Interviewer: The target is killer suppression protein HigA from Pseudomonas: MSLDISYSDKKLRNICEKESVAKRHFPLAVVRTLHRRIDDICAADDLFDLPVTLDFLSRIPPGSFSIALSEGYSALFCAVDQKMPTDVHGNVNWQMVRRIKLVEISRDA

The starting nanobody is: EVQLVESGGGLVQAGGSLRLSCVASGIILDSKLLAWYRQPPGNERDWVATIIADMLNYADSVKGRFTVSRDNAKNTLYLQMNSLEPEDTATYYCWDYKRNIWGQGTLVTVSS

The predicted pose of the binder on its target:
Amino acid sequence: MSLDISYSDKKLRNICEKESVAKRHFPLAVVRTLHRRIDDICAADDLFDLPVTLDFLSRIPPGSFSIALSEGYSALFCAVDQKMPTDVHGNVNWQMVRRIKLVEISRDA
Amino acid sequence: EVQLVESGGGLVQAGGSLRLSCVASGIILDSKLLAWYRQPPGNERDWVATIIADMLNYADSVKGRFTVSRDNAKNTLYLQMNSLEPEDTATYYCWDYKRNIWGQGTLVTVSS
Repeated sequence: MSLDISYSDKKLRNICEKESVAKRHFPLAVVRTLHRRIDDICAADDLFDLPVTLDFLSRIPPGSFSIALSEGYSALFCAVDQKMPTDVHGNVNWQMVRRIKLVEISRDA
Repeated sequence: EVQLVESGGGLVQAGGSLRLSCVASGIILDSKLLAWYRQPPGNERDWVATIIADMLNYADSVKGRFTVSRDNAKNTLYLQMNSLEPEDTATYYCWDYKRNIWGQGTLVTVSS
């Protein structure tokens, strides 16, 4: 059983699904890292099975995280489970999250 | 130059309402993640509300009282604040994730 990924718009979905489209927007190394991360997510049982560090920067609102790609790019995700799993303190229980949305790909300033 | 400018703050009695605006200049406000934060006097900046990919999220303390929205034609992010309480007193800031920029803030004071 794997995580379920959705996309904030069709342009972003096309970037994640088609290397030829993605290469128009990002350097090739970033594209290949992006597609590898999408494949990793689709194969994982939960977010902590991923072979990468999730970034919950203090400025990022609750329910969101980013994954570093390459060349200073990051992919921003949010949890979209219909009933949000929370721990005893009311924080998102990320190990129990099953649905995430890719919201934006951007380069650090 | 690129700026976010908040406005609409002021002094209001408990139970009252205010609408804050955050207008972008020098950029199109097209980030998929836009947020409001507030800094109460003498305290750290706390998250208030978020628009992320057309979803709206709120801190528990403001749920049901505050509404975040955007108007792309006016390049503006809004925060409608209803049923204000003295604990809502703070400087309110807007934040654009994509560019990692903040506004200068607008002060809201809620008196009892």

How does it sit?

Designer: Every structure and outcome here is computed, not measured. Residues are numbered sequentially along each chain, without an antibody numbering scheme.

The binder covers several target strands and a neighboring loop. Its Leu33, Trp47, Thr50 and Trp95 gather around the loop's Pro61, while Tyr37, Trp95, Asn100 and Trp102 engage target Arg59. From CDR2, Ile52 and Ala53 rest on target Val103, and Met55 on Val80. Lys32 in CDR1 forms a salt bridge with target Asp9, lies against Val103 and Glu104, and makes a backbone hydrogen bond to Glu104. In CDR3, Tyr97 meets target Leu76 and Lys98 meets Glu104.

Interviewer: What happens with D30N and T50V together?

Designer: Computed binding goes down sharply from the baseline, the best design so far. Asp30 in CDR1 only grazes target Glu104, and Thr50 in CDR2 rests on Pro61. The mutations remove a charge and a hydroxyl with little change in shape, yet no reliable pose emerges. Neither can be blamed individually.

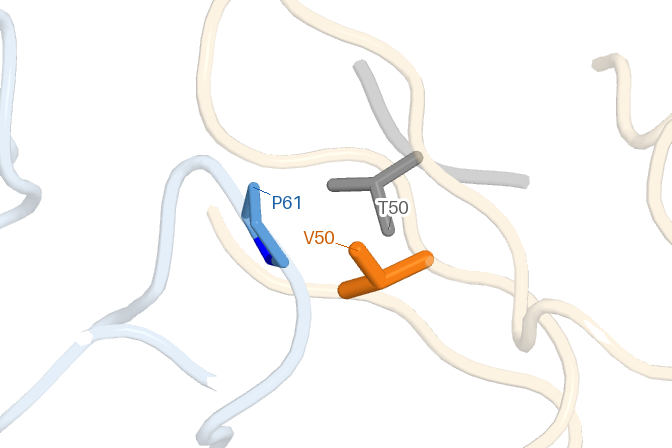
T50V beside target Pro61, with the old side chain gray, the new one orange and target residues blue. Only one of the repeated predictions is pictured each time, with dashes for its possible hydrogen bonds; a bond that most other predictions lack is treated as absent in the text.

Interviewer: And Y97V, in CDR3?

Designer: That variant is expected to be a weaker binder. Tyr97 lies against target Leu76, whereas the valine variant has no dependable placement. Valine is hydrophobic too, so that property alone seems insufficient here.

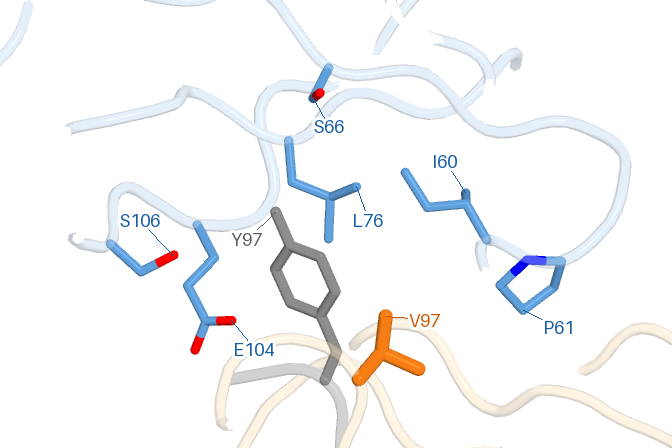
Y97V overlaid on the earlier pose, near target Leu76, Glu104 and Ser106.

Interviewer: What about A53Q with Y97R?

Designer: The pair is predicted to destabilize the complex severely. Ala53 sits on target Val103 and Tyr97 on Leu76, so both mutations put long polar side chains beside hydrophobic residues. That may be the cost, but the pose is uncertain and their effects are inseparable.

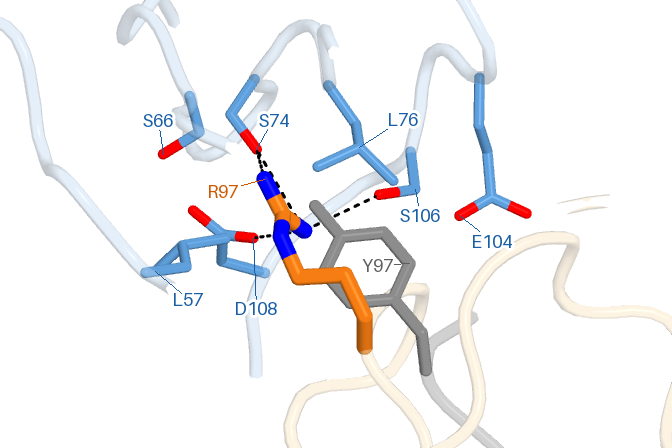
Y97R with target Leu76, Glu104, Ser106 and Asp108.

Interviewer: How does K32F fare?

Designer: The modelled interaction gets much weaker. Lys32 offers a charged tip to target Asp9 and a slender chain to Val103 and Glu104. Phenylalanine cannot form the salt bridge and is bulkier, which may explain why no convincing pose remains.

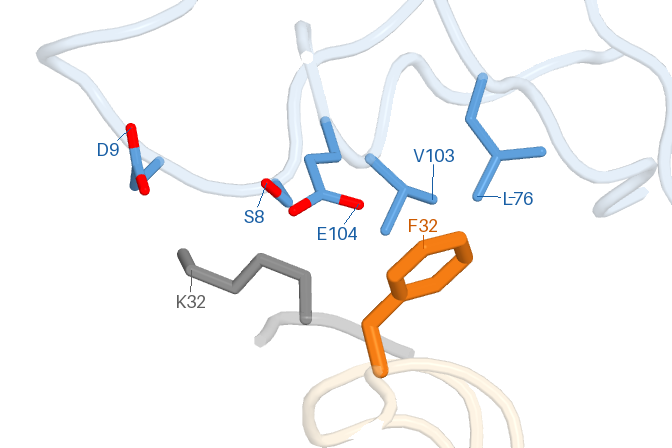
K32F among target Asp9, Val103 and Glu104.

Interviewer: And S31K, next door?

Designer: It is computed to be strongly unfavorable. Ser31 only brushes target Glu104. A lysine might seem a natural partner for that acid, but the variant finds no trustworthy pose, and so faint a starting contact doesn't explain why.

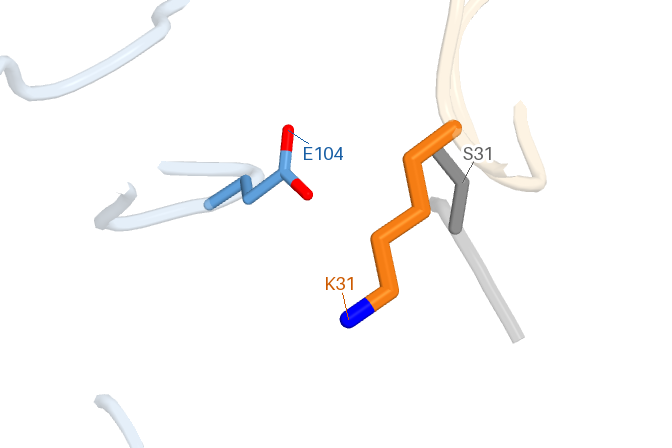
S31K near target Glu104.

Interviewer: What does W95D do?

Designer: Computed binding goes down. Trp95 in CDR3 spreads its rings against target Arg59 and Pro61. Aspartate could in principle pair with the arginine, but it gives up that broad surface, which probably matters more. The variant's placement is uncertain.

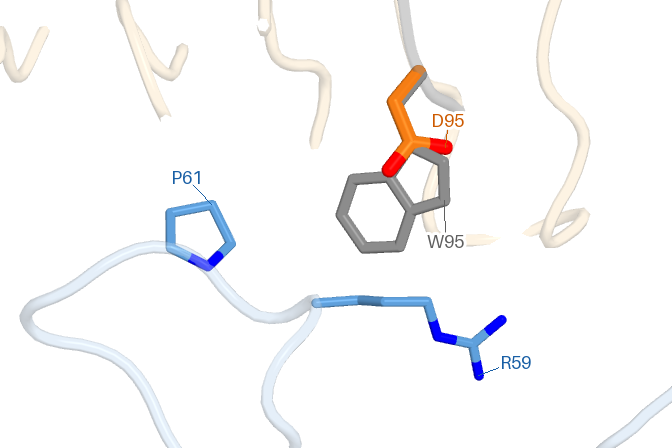
W95D overlaid on the earlier pose, beside target Arg59 and Pro61.

Interviewer: And I52D, in CDR2?

Designer: This is expected to be a far weaker binder. Ile52 nestles against target Cys78 and Val103, and no reliable pose survives its replacement. Burying a carboxylate on that nonpolar patch would probably cost hydration without supplying a partner.

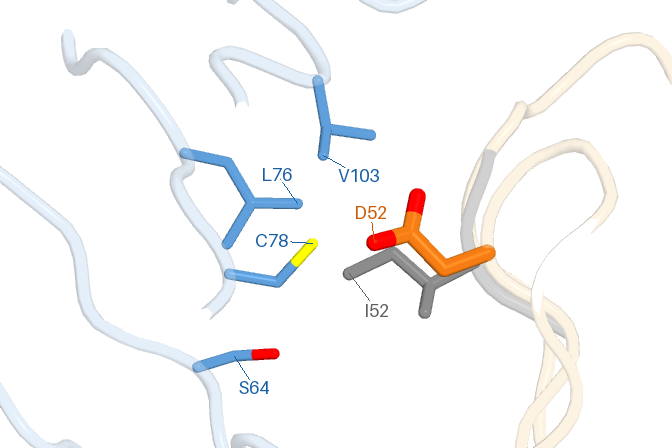
I52D overlaid on the earlier pose, facing target Cys78 and Val103.

Interviewer: What about Y97F?

Designer: The modelled interaction gets much weaker, more so than with valine. Phenylalanine keeps the ring that meets target Leu76 and loses only the hydroxyl, yet the pose becomes unreliable. Perhaps this spot prefers some polarity, though Tyr97 shows no hydrogen bond to the target that would explain it.

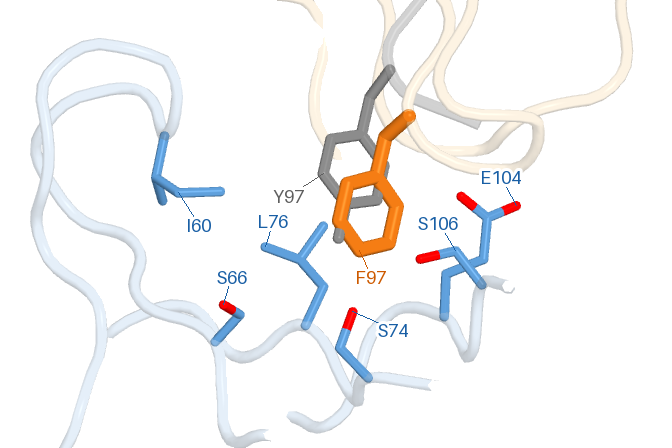
Y97F with target Ser66, Ser74, Leu76 and Ser106.

Interviewer: And K32S combined with A53T?

Designer: Together they are computed to be unfavorable, with no settled pose. Serine lacks the charge and reach that Lys32 brings to target Asp9, while threonine adds a branch where Ala53 meets Val103. Losing the lysine is a plausible cause, but this variant doesn't isolate it.

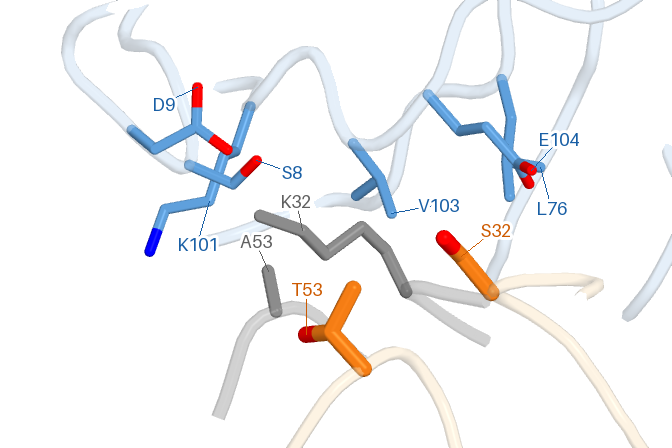
K32S and A53T near target Asp9, Lys101, Val103 and Glu104.

Interviewer: How about A35L?

Designer: It is predicted to destabilize the complex greatly. Ala35, at the end of CDR1, makes only glancing contact with target Pro61. Leucine may crowd the binder residues already surrounding that proline, although without a dependable pose this remains an inference.

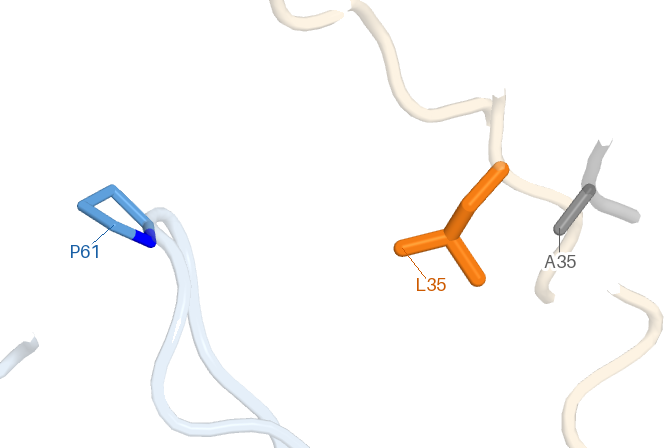
A35L beside target Pro61.

Interviewer: What comes of A53D with K98R?

Designer: Computed binding goes up, and this becomes the baseline. Asp53 keeps alanine's contact with target Val103 and adds a salt bridge to Lys101. Arg98 lies against target Glu104 just as lysine does, and the binder's Asn100 now also rests on Arg59. The new charge pair is the likeliest explanation, though the mutations arrive together.

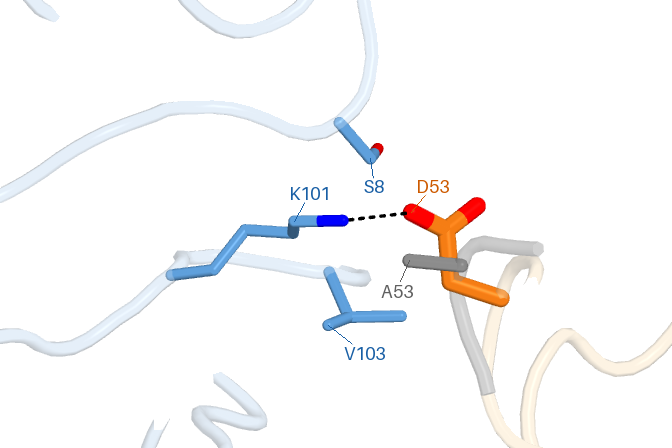
A53D with target Ser8, Lys101 and Val103.

Interviewer: And S31L plus T50Y?

Designer: Computed binding is essentially unchanged, so the baseline stays. Tyr50 extends threonine's contact with target Pro61 to Pro62, while Leu31 loses serine's faint touch on Glu104. Aromatic rings often suit prolines, but the binder adopts a different pose, with no net benefit.

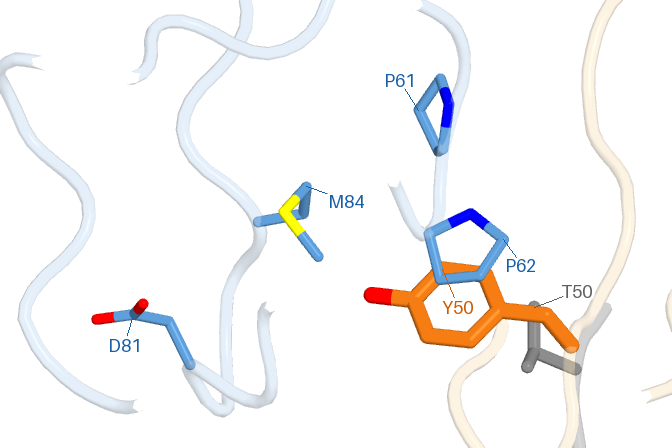
T50Y with the old binder overlaid on the new pose, near target Pro61, Pro62, Asp81 and Met84.

Interviewer: What about K32Y?

Designer: It is computed to be highly unfavorable. In this baseline Lys32 lies along target Val103 and Glu104, and with tyrosine no credible pose appears. As with phenylalanine, a rigid, uncharged ring seems a poor substitute for a flexible cation in these acidic surroundings.

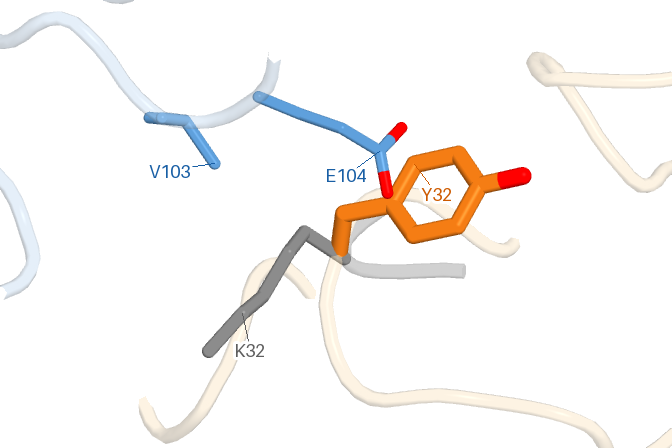
K32Y overlaid on the earlier pose, beside target Val103 and Glu104.

Interviewer: How do W95Y and Y97S fare together?

Designer: The variant is expected to be a stronger binder, and both mutations carry forward. Tyr95 gives up tryptophan's contact with target Pro61 but stays against Arg59 and adds a hydrogen bond to it. Ser97 trades tyrosine's packing on Ile60 and Leu76 for light contact with Leu76, Glu104 and Ser106.

Elsewhere, the binder's Tyr37 settles against target Arg59, Lys32 reaches Ser8, and Asp53 leaves Val103 and hydrogen-bonds to Ser8. Smaller side chains may let the binder seat better, but neither mutation can take sole credit.

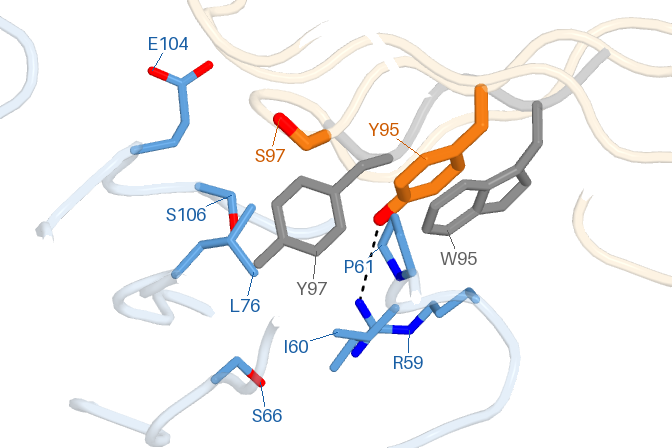
W95Y and Y97S with target Arg59, Pro61, Leu76 and Ser106.

Interviewer: And Y95V with N100T?

Designer: The modelled interaction gets far weaker. Tyr95 and Asn100 both lie against target Arg59 and hydrogen-bond to it, and Asn100 also bonds to Asp108. Neither short, branched replacement keeps a steady contact. The pose shifts, and the binder's Lys32 loses its hold on target Ser8, Asp9 and the backbone bond to Glu104. New contacts, including a salt bridge from binder Asp54 to Lys101, apparently cannot compensate.

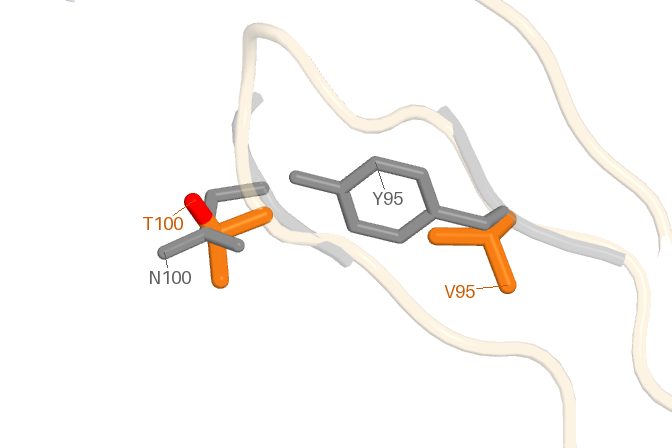
Y95V and N100T with the old binder overlaid on the new pose, and no target residue close enough to draw.

Interviewer: What does N100I do alone?

Designer: It is predicted to stabilize the complex and joins the baseline. Asparagine's hydrogen bonds to target Arg59 and Asp108 go, but isoleucine fits against Arg59, Ser106, Arg107 and Asp108. The binder's Ser97 gains a backbone hydrogen bond to Ser106, and its Asp96 no longer sits close to the like-charged Glu104. Even charged residues have nonpolar stretches, and covering them seems worth more here than the lost bonds.

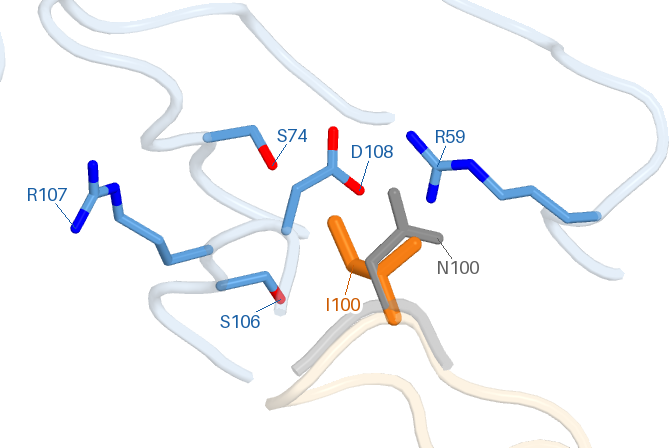
N100I among target Arg59, Ser106, Arg107 and Asp108.

Interviewer: And I52M?

Designer: Computed binding goes down steeply. Methionine touches the same target residues as isoleucine, Cys78 and Val103, though the binder's Thr50 loses Pro61. That hardly explains so large a drop. Taken with the aspartate result, it suggests the site needs isoleucine's compact, branched shape as well as hydrophobicity.

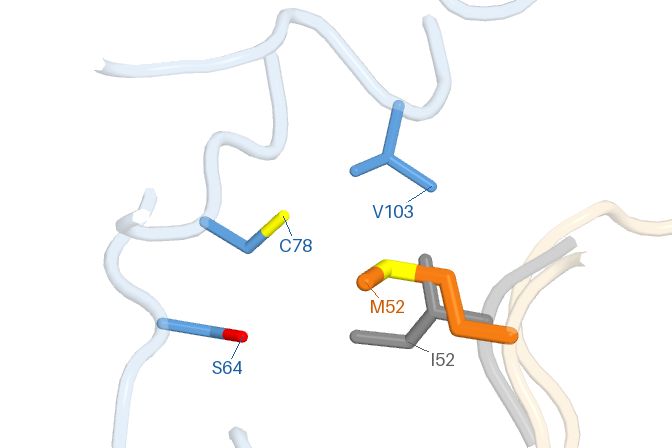
I52M against target Ser64, Cys78 and Val103.

Interviewer: What about R98K, restoring the original residue?

Designer: The modelled interaction gets stronger, making this the baseline. Both residues lie against target Glu104 and form a backbone-to-backbone hydrogen bond with Arg107, so the contacts don't explain the gain. It does hint that A53D drove the earlier paired improvement, although the surrounding sequence now differs.

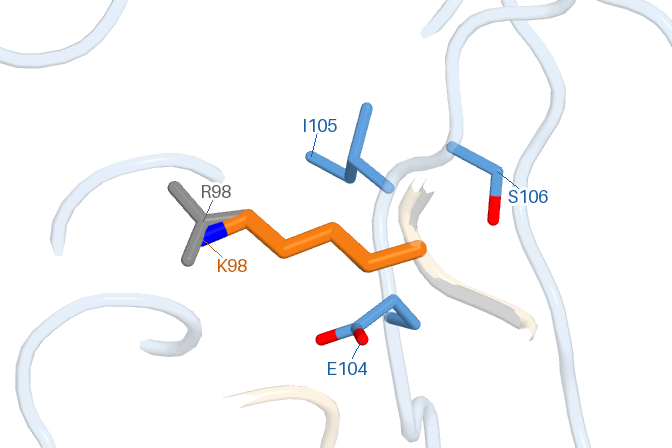
R98K beside target Glu104, Ile105 and Ser106.

Interviewer: And S97R with I100N?

Designer: The pair is computed to be very unfavorable, and the baseline stands. Ser97 makes its backbone bond to target Ser106, and Ile100 covers Arg59 and Ser106 through Asp108. With the replacements, the pose is unreliable. Asparagine undoes a predicted gain and arginine may be too large, but their shares are unknown.

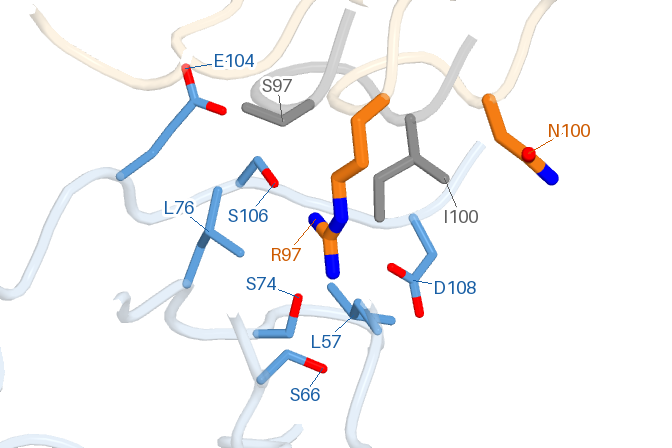
S97R and I100N near target Leu76, Glu104, Ser106 and Asp108.

Interviewer: Which design comes out best overall?

Designer: The one carrying A53D, W95Y, Y97S and N100I, with Lys98 restored: EVQLVESGGGLVQAGGSLRLSCVASGIILDSKLLAWYRQPPGNERDWVATIIDDMLNYADSVKGRFTVSRDNAKNTLYLQMNSLEPEDTATYYCYDSKRIIWGQGTLVTVSS

It is expected to be a much stronger binder than the start, and its interface is confidently predicted, although binder Asp96 is again close to target Glu104.

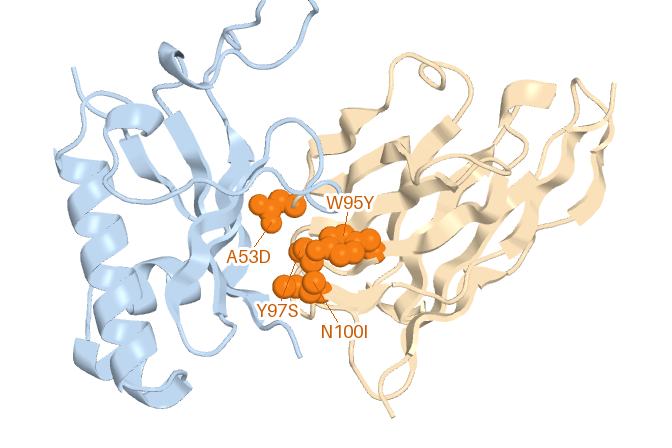
The final complex, with the target pale blue, the binder pale orange and side chains that differ from the start as orange spheres.

Interviewer: So what does this target want from a binder?

Designer: The predictions favor hydrophobic packing flanked by well-placed charges. Target Pro61 is held by binder Leu33, Trp47 and Thr50, with small Ala35 nearby, and the patch at Cys78 and Val103 prefers isoleucine at binder position 52. Beside it, binder Lys32 pairs with Asp9 and Asp53 with Lys101.

Around target Arg59, they favor an aromatic at binder position 95, with tyrosine adding a hydrogen bond, and isoleucine at 100, supported by framework Tyr37 and Trp102. Alongside Tyr95, a small serine at 97 and lysine at 98 suit the target strand from Glu104 to Arg107, where they make backbone hydrogen bonds.

The predictions argue against rings at binder position 32, lysine at 31, leucine at 35, aspartate or methionine at 52, aspartate at 95, and valine or phenylalanine at 97. A nearby opposite charge or a conservative substitution is no guarantee: the side chain apparently has to fit the space as well.